# Design review: a nanobody against 7,8-dihydroneopterin aldolase

The target is 7,8-dihydroneopterin aldolase from Moraxellaceae.

Target sequence: MDKVLIEGLRVNAVIGVFDWERQIEQPILIDIVMLVDTRAAAVSDDLNDAVNYALASEQITELTQSLQPQLLETLADRLAEMLLNNYPTVESVQVRVKKPLAVKSAQAVGIEIIRERHALLARSGK

Starting nanobody, numbered sequentially rather than by an antibody scheme: QVQLQESGGGLVQAGSSLRLACAATGSISSLRYMGWYRQAPGKQRGMVAIIWEGGNGFYADSVKGRFTISRDNAKNTVYLQMNSLKPEDTATYYCHARVREPGSGFGDFSSYWGQGTQVTVSS

Co-folded model of the target and the binder:
């Protein structure tokens, strides 16, 4: 299965459980891998047949800033749900979200999840 | 610049429905994102529902199955259909839009907000 990638997407957003975190924006680093068949786009050379990664990156940024989540787990799960909903040809999405400033001695801390379309459909009852 | 005008708020009994509308005017050619937020007394403003140009909605867990966001691109209007209203849905509801400014860096959006419309749900 082919991969569409978004690597190193930097989003400043409110995230965290502490009161001081709720009052500031922090950098969040986001990496996305979308599993999708790219053959139709390769034949047509038509953006409508491809995953528009520029648009997807805007949607990721907007949702991250809109959600203001407490946990990285919540953010990653919601980003995966959004991408599967907005891009019907994508079969699976891997989401990695990191806080580069959370632990001074680390380059970053974070989580990485994988979500598949059939699991999403089972959760929604479709 | 974009101007947002909300309508449809009011006082209703629990279990009732309301439909909010938000009309966008001005420089709307790059308007790809609209949404509804709400702020209840003693709480922070939070996302209720958002909709992208493609017509897919995304919802806060507290409203899934009860609220539906939709968009009429011909009228540049977003709607929030609110069914099975509960007292905890009482809040000021704000329309929100984001526009990527020409020549700006990635992730640099201008936010536009409506003035808010009050929804009050009594027991």
């Amino acid at each position: 299965m082919d991969k569409v990638l978004i690597e190193g997407l930097r989003v400043n957003a409110v995230i965290g459980v502490f009161d001081w975190e709720r009052q500031i924006e922090q950098p969040i680093l986001i990496d996305i891998v979308m599993l999708v068949d790219t053959r139709a786009a390769a034949v047509s050379d038509d953006l409508n047949d491809a995953v528009n990664y520029a648009l997807a990156s805007e949607q990721i940024t907007e949702l991250t800033q809109s959600l203001q989540p407490q946990l990285l787990e919540t953010l990653a799960d919601r980003l995966a749900e959004m991408l599967l909903n907005n891009y019907p040809t994508v079969e699976s999405v891997q989401v990695r979200v990191k806080k580069p400033l959370a632990v001074k001695s680390a380059q970053a801390v974070g989580i990485e999840i994988i979500r598949e379309r059939h699991a999403l459909l089972a959760r929604s009852g479709k | 610049q974009v101007q947002l005008q909300e309508s449809g708020g009011g006082l209703v009994q629990a279990g009732s429905s309301l439909r909010l509308a938000c009309a966008a005017t001005g420089s709307i050619s790059s308007l790809r994102y609209m949404g509804w937020y709400r702020q209840a007394p003693g709480k922070q403003r939070g996302m209720v529902a958002i909709i992208w140009e493609g017509g897919n909605g995304f919802y806060a867990d507290s409203v899934k199955g009860r609220f539906t966001i939709s968009r009429d691109n011909a009228k540049n209007t977003v709607y929030l259909q609110m069914n099975s209203l509960k007292p905890e849905d009482t809040a000021t509801y704000y329309c929100h839009a984001r526009v990527r400014e020409p020549g700006s860096g990635f992730g640099d959006f201008s936010s536009y907000w409506g003035q808010g419309t009050q929804v009050t749900v009594s027991s």

Every structure and outcome here comes from computational prediction, not from measurement.

## The CDR loops and the target's helical face

Trial 1, F106P/F109Y, is predicted to weaken binding to the target greatly. In the starting design, the binder's Phe106 rests on target Leu9, Ser57 and Glu58, and its Phe109 on target Glu58, Thr61 and Glu62. The variant cannot be placed reliably on the target. Disturbed CDR3 packing is a plausible cause, but the two edits cannot be separated. The starting design remains the incumbent.

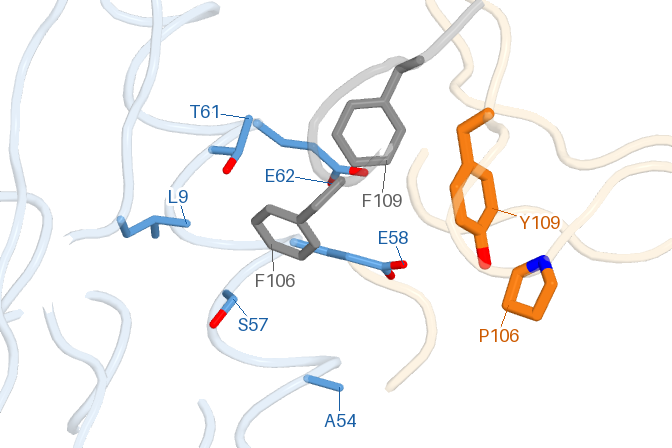
F106P/F109Y laid onto the earlier pose near target Leu9, Ser57, Glu58, Thr61 and Glu62, with old side chains gray, new ones orange and target residues blue. Only one of the repeated predictions is pictured each time, with dashes for its possible hydrogen bonds; the text goes by what most predictions agree on, which may be fewer bonds.

Bearing Y33F in trial 2, the binder is predicted to bind more strongly. In CDR1, Tyr33 lies against target Glu62 and hydrogen-bonds to target Ser66. Phe33 gives up that bond and lies against both Glu58 and Glu62, while the binder's Trp52 gains packing with Glu62. Only a hydroxyl is removed, so nonpolar contact with the glutamates' carbon stems seems to matter more here than the hydrogen bond. Y33F is carried forward.

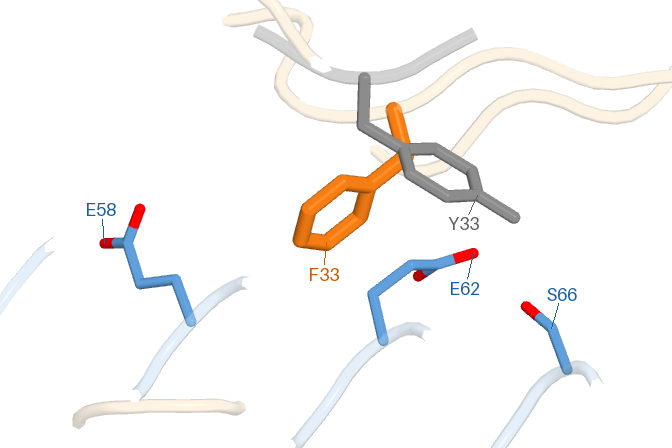
Y33F beside target Glu58, Glu62 and Ser66.

If the binder undergoes F58Y/F106H, as in trial 3, its complex is expected to form about as readily. Phe58 in CDR2 touches target Leu63, Arg78, Glu81 and Met82, of which Tyr58 keeps Leu63 and Arg78. His106 trades target Ser57 and Glu58 for Ala54, and the binder's Ile50 shifts from target Leu63 to Glu62. These more polar rings appear tolerated together, but neither is kept.

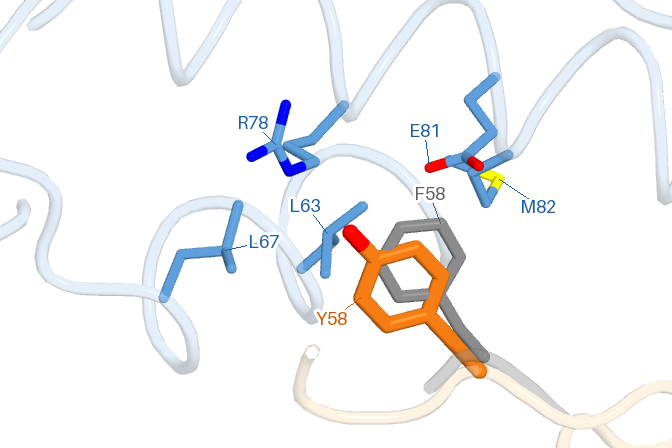
F58Y among target Leu63, Arg78, Glu81 and Met82.

## Around target Glu58, Glu62 and Asn86

The call for trial 4, R98I, is that predicted binding is sharply down. Arg98 in CDR3 lies against target Glu62, forms a salt bridge with it and hydrogen-bonds to target Gln65. Isoleucine can make neither polar interaction, and the variant finds no dependable binding position. This single edit suggests that position 98 needs a long, positively charged side chain. The incumbent stands.

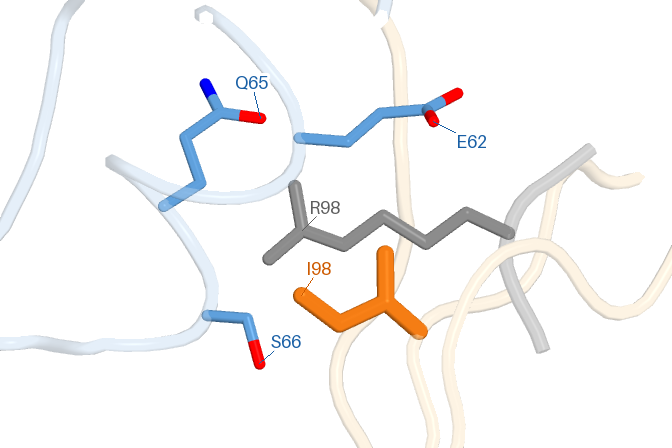
R98I near target Glu62, Gln65 and Ser66.

The N56Y/R98H variant of trial 5 binds the target worse in the model. In CDR2, Tyr56 replaces a hydrogen bond to target Asn86 with packing across Met82, Asn85 and Asn86. His98, shorter than arginine and mostly neutral, only grazes target Glu62. The binder's Ile50, Trp52 and Phe58 also lose some packing, although its Phe106 reaches target Ala54. The missing salt bridge may explain the result, but Tyr56 could contribute. Both edits are dropped.

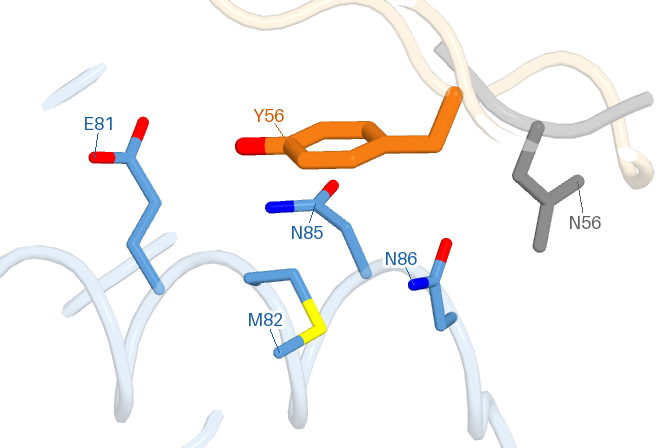
N56Y beside target Met82, Asn85 and Asn86.

In trial 6, the computed effect of F33N/N56R on binding, judged against the incumbent, is a reduction. The binder's Asn33 hydrogen-bonds to target Glu62 but lacks the ring's packing against Glu58 and Glu62. Its Arg56 still touches target Asn86, but bonds to the backbone of Asn85 instead. Binder Ile50 and Trp52 again lose packing. The new polar contacts apparently do not repay these losses, and the incumbent stays.

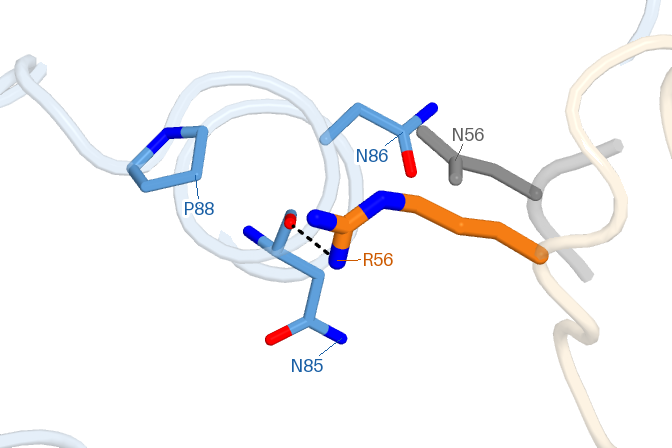
N56R near target Asn85, Asn86 and Pro88.

Trial 7, G54E/R98K, is predicted to strengthen binding. Glu54 gives CDR2 a contact with target Leu55, where glycine has no steady partner. Lys98 keeps the salt bridge to target Glu62, though not the packing or the bond to Gln65. Glu62 also gains a salt bridge from binder Arg32, and a hydrogen bond from binder Trp52 in place of packing. Meanwhile, the binder loses Asn56's bond to target Asn86 and Arg100's salt bridge to target Glu58. Either the Leu55 contact or the rearrangement around Glu62 could be responsible, and both edits are carried forward.

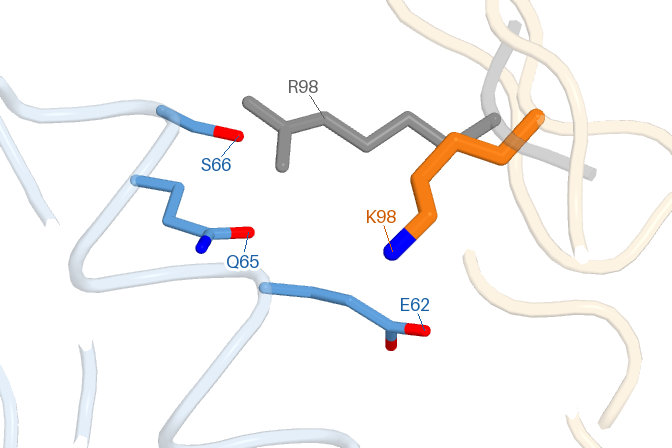
R98K beside target Glu62, Gln65 and Ser66.

Bearing R32K/F106P in trial 8, the binder is expected to bind more strongly. Arg32 in CDR1 pairs with target Glu58 and Glu62, whereas Lys32 concentrates its charge and packing on Glu58. Binder Glu54 gains a hydrogen bond to target Gln59. Position 106 has no lasting target contact before or after, which may be why proline is acceptable here despite trial 1. Both edits join the incumbent.

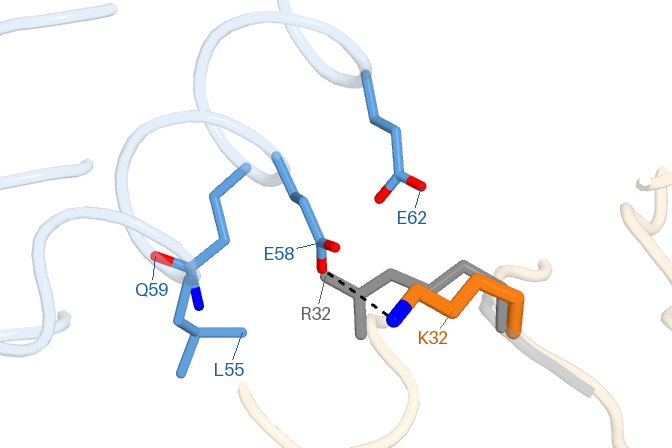
R32K near target Leu55, Glu58, Gln59 and Glu62.

## CDR2 and the surface from target Leu55 to Met82

If the binder undergoes F33Q/I50W/W52D/F58W, as in trial 9, its complex is predicted to form far less readily. In the incumbent, Phe33 covers target Glu62, while Ile50, Trp52 and Phe58 converge on target Leu63, and both CDR2 rings also reach Met82. No reliable arrangement emerges for the variant. Placing a charge at this hydrophobic patch while enlarging its neighbours probably spoils the fit, though no single edit can be blamed. None is kept.

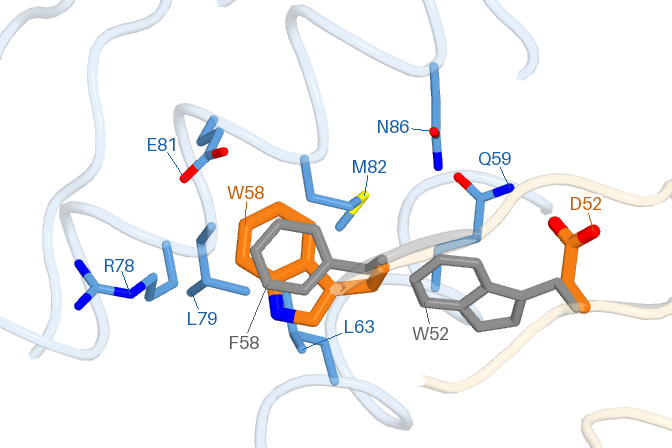
F58W and W52D laid onto the earlier pose, with target Gln59, Leu63, Arg78, Glu81 and Met82.

For F33L/E54R/N56H/F58R in trial 10, the call is that modelled binding is far down. Again the complex is too uncertain for new contacts to be read. Arg58 would put a positive charge where the binder's Phe58 meets target Leu63, Met82 and the positive Arg78. Arg54 reverses the charge beside target Leu55 and Gln59. Either could hurt, as could the edits facing target Glu62 and Asn86. The incumbent is unchanged.

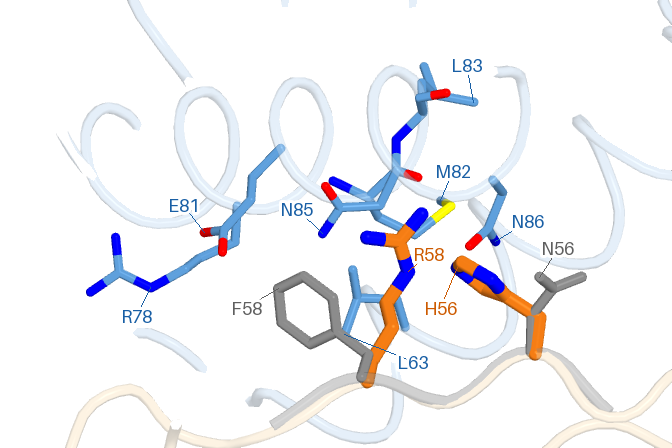
F58R and N56H laid onto the earlier pose, with target Leu63, Arg78, Met82 and Asn86.

Trial 11's variant, E54H/K98L, is predicted to bind the target much worse. Binder His54 stays against target Leu55 but loses the hydrogen bond to Gln59. Leu98 touches target Glu62 but loses the bond that Lys98 makes to Gln65 in this incumbent. Together with trial 4, this suggests that packing cannot replace a positive charge at position 98, although His54 may share the cost. Neither edit is retained.

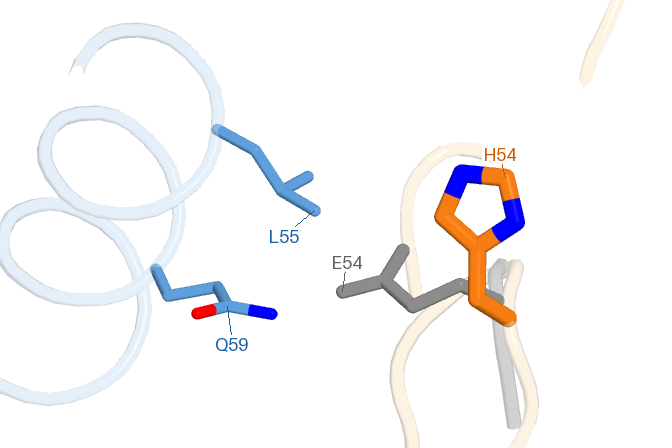
E54H beside target Leu55 and Gln59.

Judged against the incumbent, the predicted effect of E54I/F58Y in trial 12 is a large reduction in binding. Binder Ile54 keeps the contact with target Leu55 but cannot bond to Gln59. Tyr58 still meets target Leu63, Arg78 and Met82, and now hydrogen-bonds to Glu81, while binder Asp61 no longer sits close to that like charge. These modest changes do not explain so large a drop. Tyr58 is tolerated in trial 3, which points tentatively to Ile54. Both are discarded.

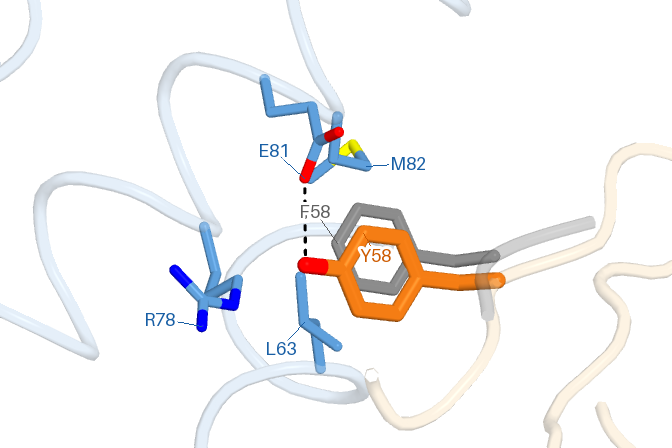
F58Y with target Leu63, Arg78, Glu81 and Met82.

Trial 13, E54L/F58I, greatly weakens computed binding. The variant has no trustworthy placement on the target. Binder Leu54 cannot hydrogen-bond to target Gln59, and branched Ile58 probably covers target Leu63, Arg78 and Met82 less well than a flat ring. The incumbent holds.

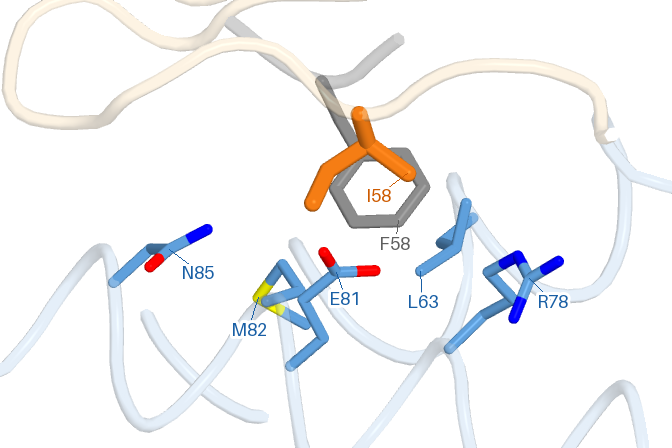
F58I near target Leu63, Arg78, Glu81 and Met82.

Bearing E54N/N56D/P102Y/S104A in trial 14, the binder has about the same predicted binding strength. Its Asn54 only brushes target Leu55 and Gln59, but Asp56 takes up a hydrogen bond to Gln59 while staying against Asn86. Binder Lys32 loses its salt bridge to target Glu58, and the edited CDR3 positions make no steady contact before or after. Asp56 may compensate for Glu54 by keeping both a negative charge and a Gln59 partner in CDR2. The edits are not adopted.

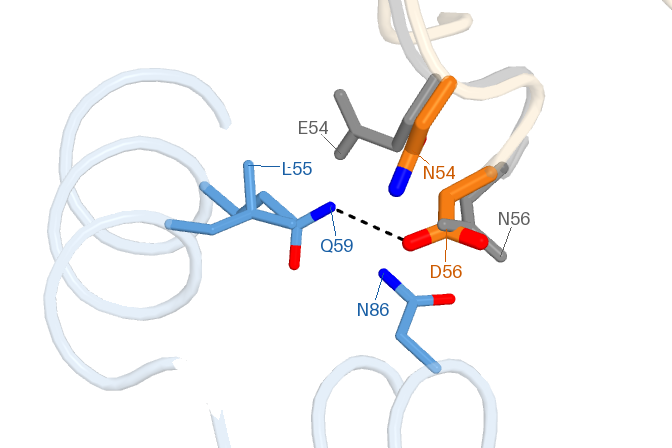
N56D and E54N beside target Leu55, Gln59 and Asn86.

## CDR1 and its neighbouring loops

If the binder undergoes F33L/S111N, as in trial 15, its complex is expected to form more readily. Leu33 rests on target Glu62 just as Phe33 does, position 111 in CDR3 has no steady contact in either form, and framework Tyr37 loses packing with target Ser66. The contacts do not explain the gain, but position 33 evidently need not be aromatic. Both edits are carried forward.

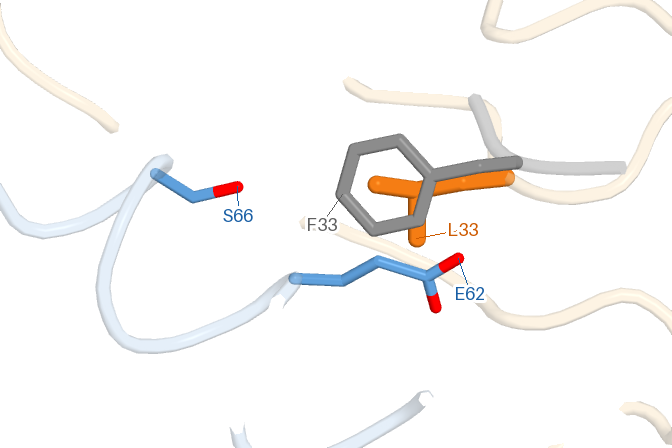
F33L near target Glu62 and Ser66.

The call for L33D in trial 16 is that predicted binding is steeply down. The binder docks differently, with Asp33 forming a salt bridge to target Arg78, close to the like charge of Glu81. In the incumbent, Leu33 lies on target Glu62, so repulsion between the two acids plausibly drives the move. Leu33 stays.

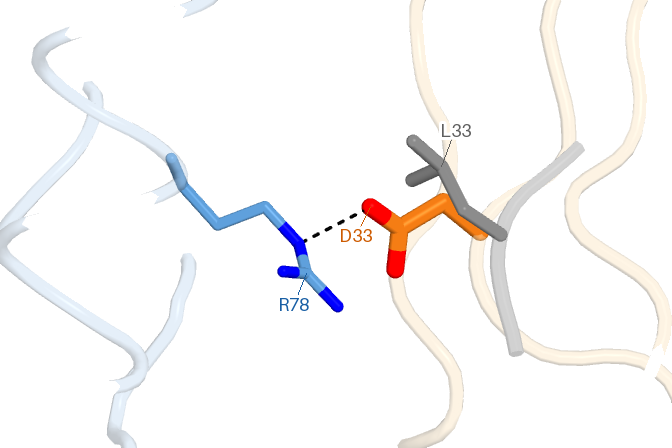
L33D beside target Arg78, with the old binder laid onto the new pose.

The K32R/G57T/P102V/F109Y variant of trial 17 binds the target better in the model. Where Lys32 pairs only with target Glu58, Arg32 bridges Glu58 and Glu62 and lies against the latter. Thr57 in CDR2 skims target Asn86, and CDR3 positions 102 and 109 remain without steady contacts. Binder Tyr37 regains packing with target Ser66, and binder Asn56 bonds to target Gln59. Arginine's broad charged group suits the paired glutamates, but the reverse edit accompanies a gain in trial 8, so it cannot be credited alone. All four edits are kept.

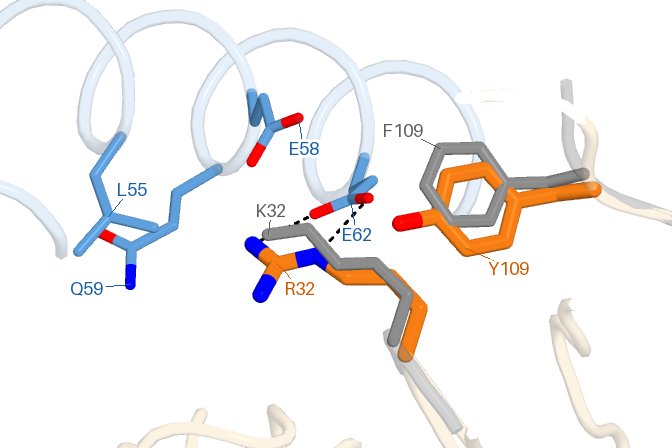
K32R and F109Y with target Leu55, Glu58, Gln59 and Glu62.

In trial 18, the modelled effect of E54Y on binding is a reduction relative to the incumbent. Binder Glu54 lies against target Leu55, despite the nearby negative charge of Glu58. Tyr54 makes no persistent contact, and binder Asn56 loses its bond to target Gln59, although Trp52 gains packing with target Glu62. The lost contacts seem to outweigh any relief from repulsion, and Glu54 is retained.

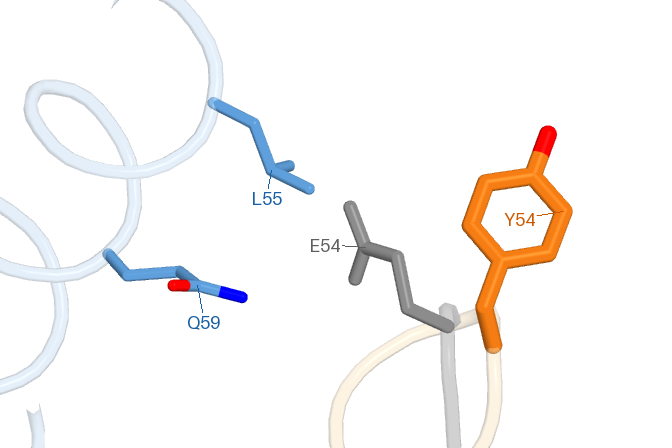
E54Y beside target Leu55 and Gln59.

## The whole interface

The best design overall is that of trial 17. It carries Y33L/G54E/G57T/R98K/P102V/F106P/F109Y/S111N, has a confidently modelled interface and is predicted to bind far better than the starting nanobody.

Final sequence: QVQLQESGGGLVQAGSSLRLACAATGSISSLRLMGWYRQAPGKQRGMVAIIWEEGNTFYADSVKGRFTISRDNAKNTVYLQMNSLKPEDTATYYCHAKVREVGSGPGDYSNYWGQGTQVTVSS

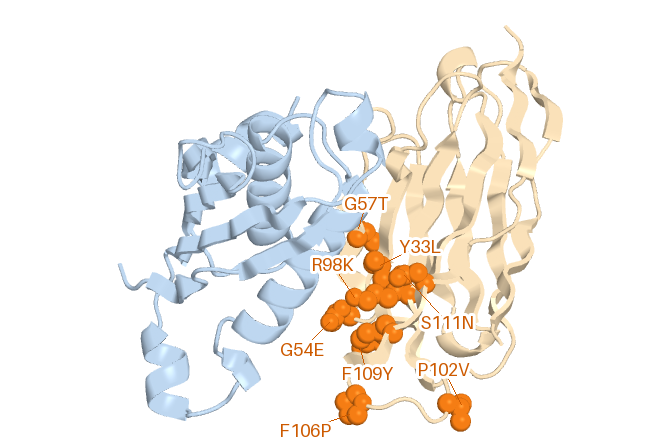
The final complex, with the target pale blue, the binder pale orange and side chains that differ from the start as orange spheres.

The predictions favor positive charge facing target Glu58 and Glu62, supplied by arginine or lysine at binder positions 32 and 98. Every variant with isoleucine, leucine or histidine at 98 fares worse, though only isoleucine is tested alone. At binder position 33 they favor a nonpolar side chain, leucine or phenylalanine, against Glu62, and strongly disfavor aspartate.

In CDR2, they favor keeping Trp52 and Phe58 over target Leu63 and Met82. Tyrosine at 58 brings no evident gain, and charged, branched or bulkier replacements for these rings appear only in combined edits that fare far worse. Glutamate is the preferred residue at binder position 54, against target Leu55, with position 54 or 56 offering a hydrogen bond to target Gln59. Hydrophobic, aromatic or positive side chains at 54 are best avoided, although only tyrosine is isolated.

The framework contacts are never edited, so their value is inferred from the structure alone. Binder Tyr37 and Met47 meet target Ser66, Gln44 bonds to target Arg22, and Asp61 and Lys64 pair with target Arg78 and Glu81 respectively. By contrast, CDR3 positions 102, 104, 106, 109 and 111 make no steady contact in the final design. The predictions leave the most room for variation there, provided that the charge pairs and the CDR2 rings stay in place.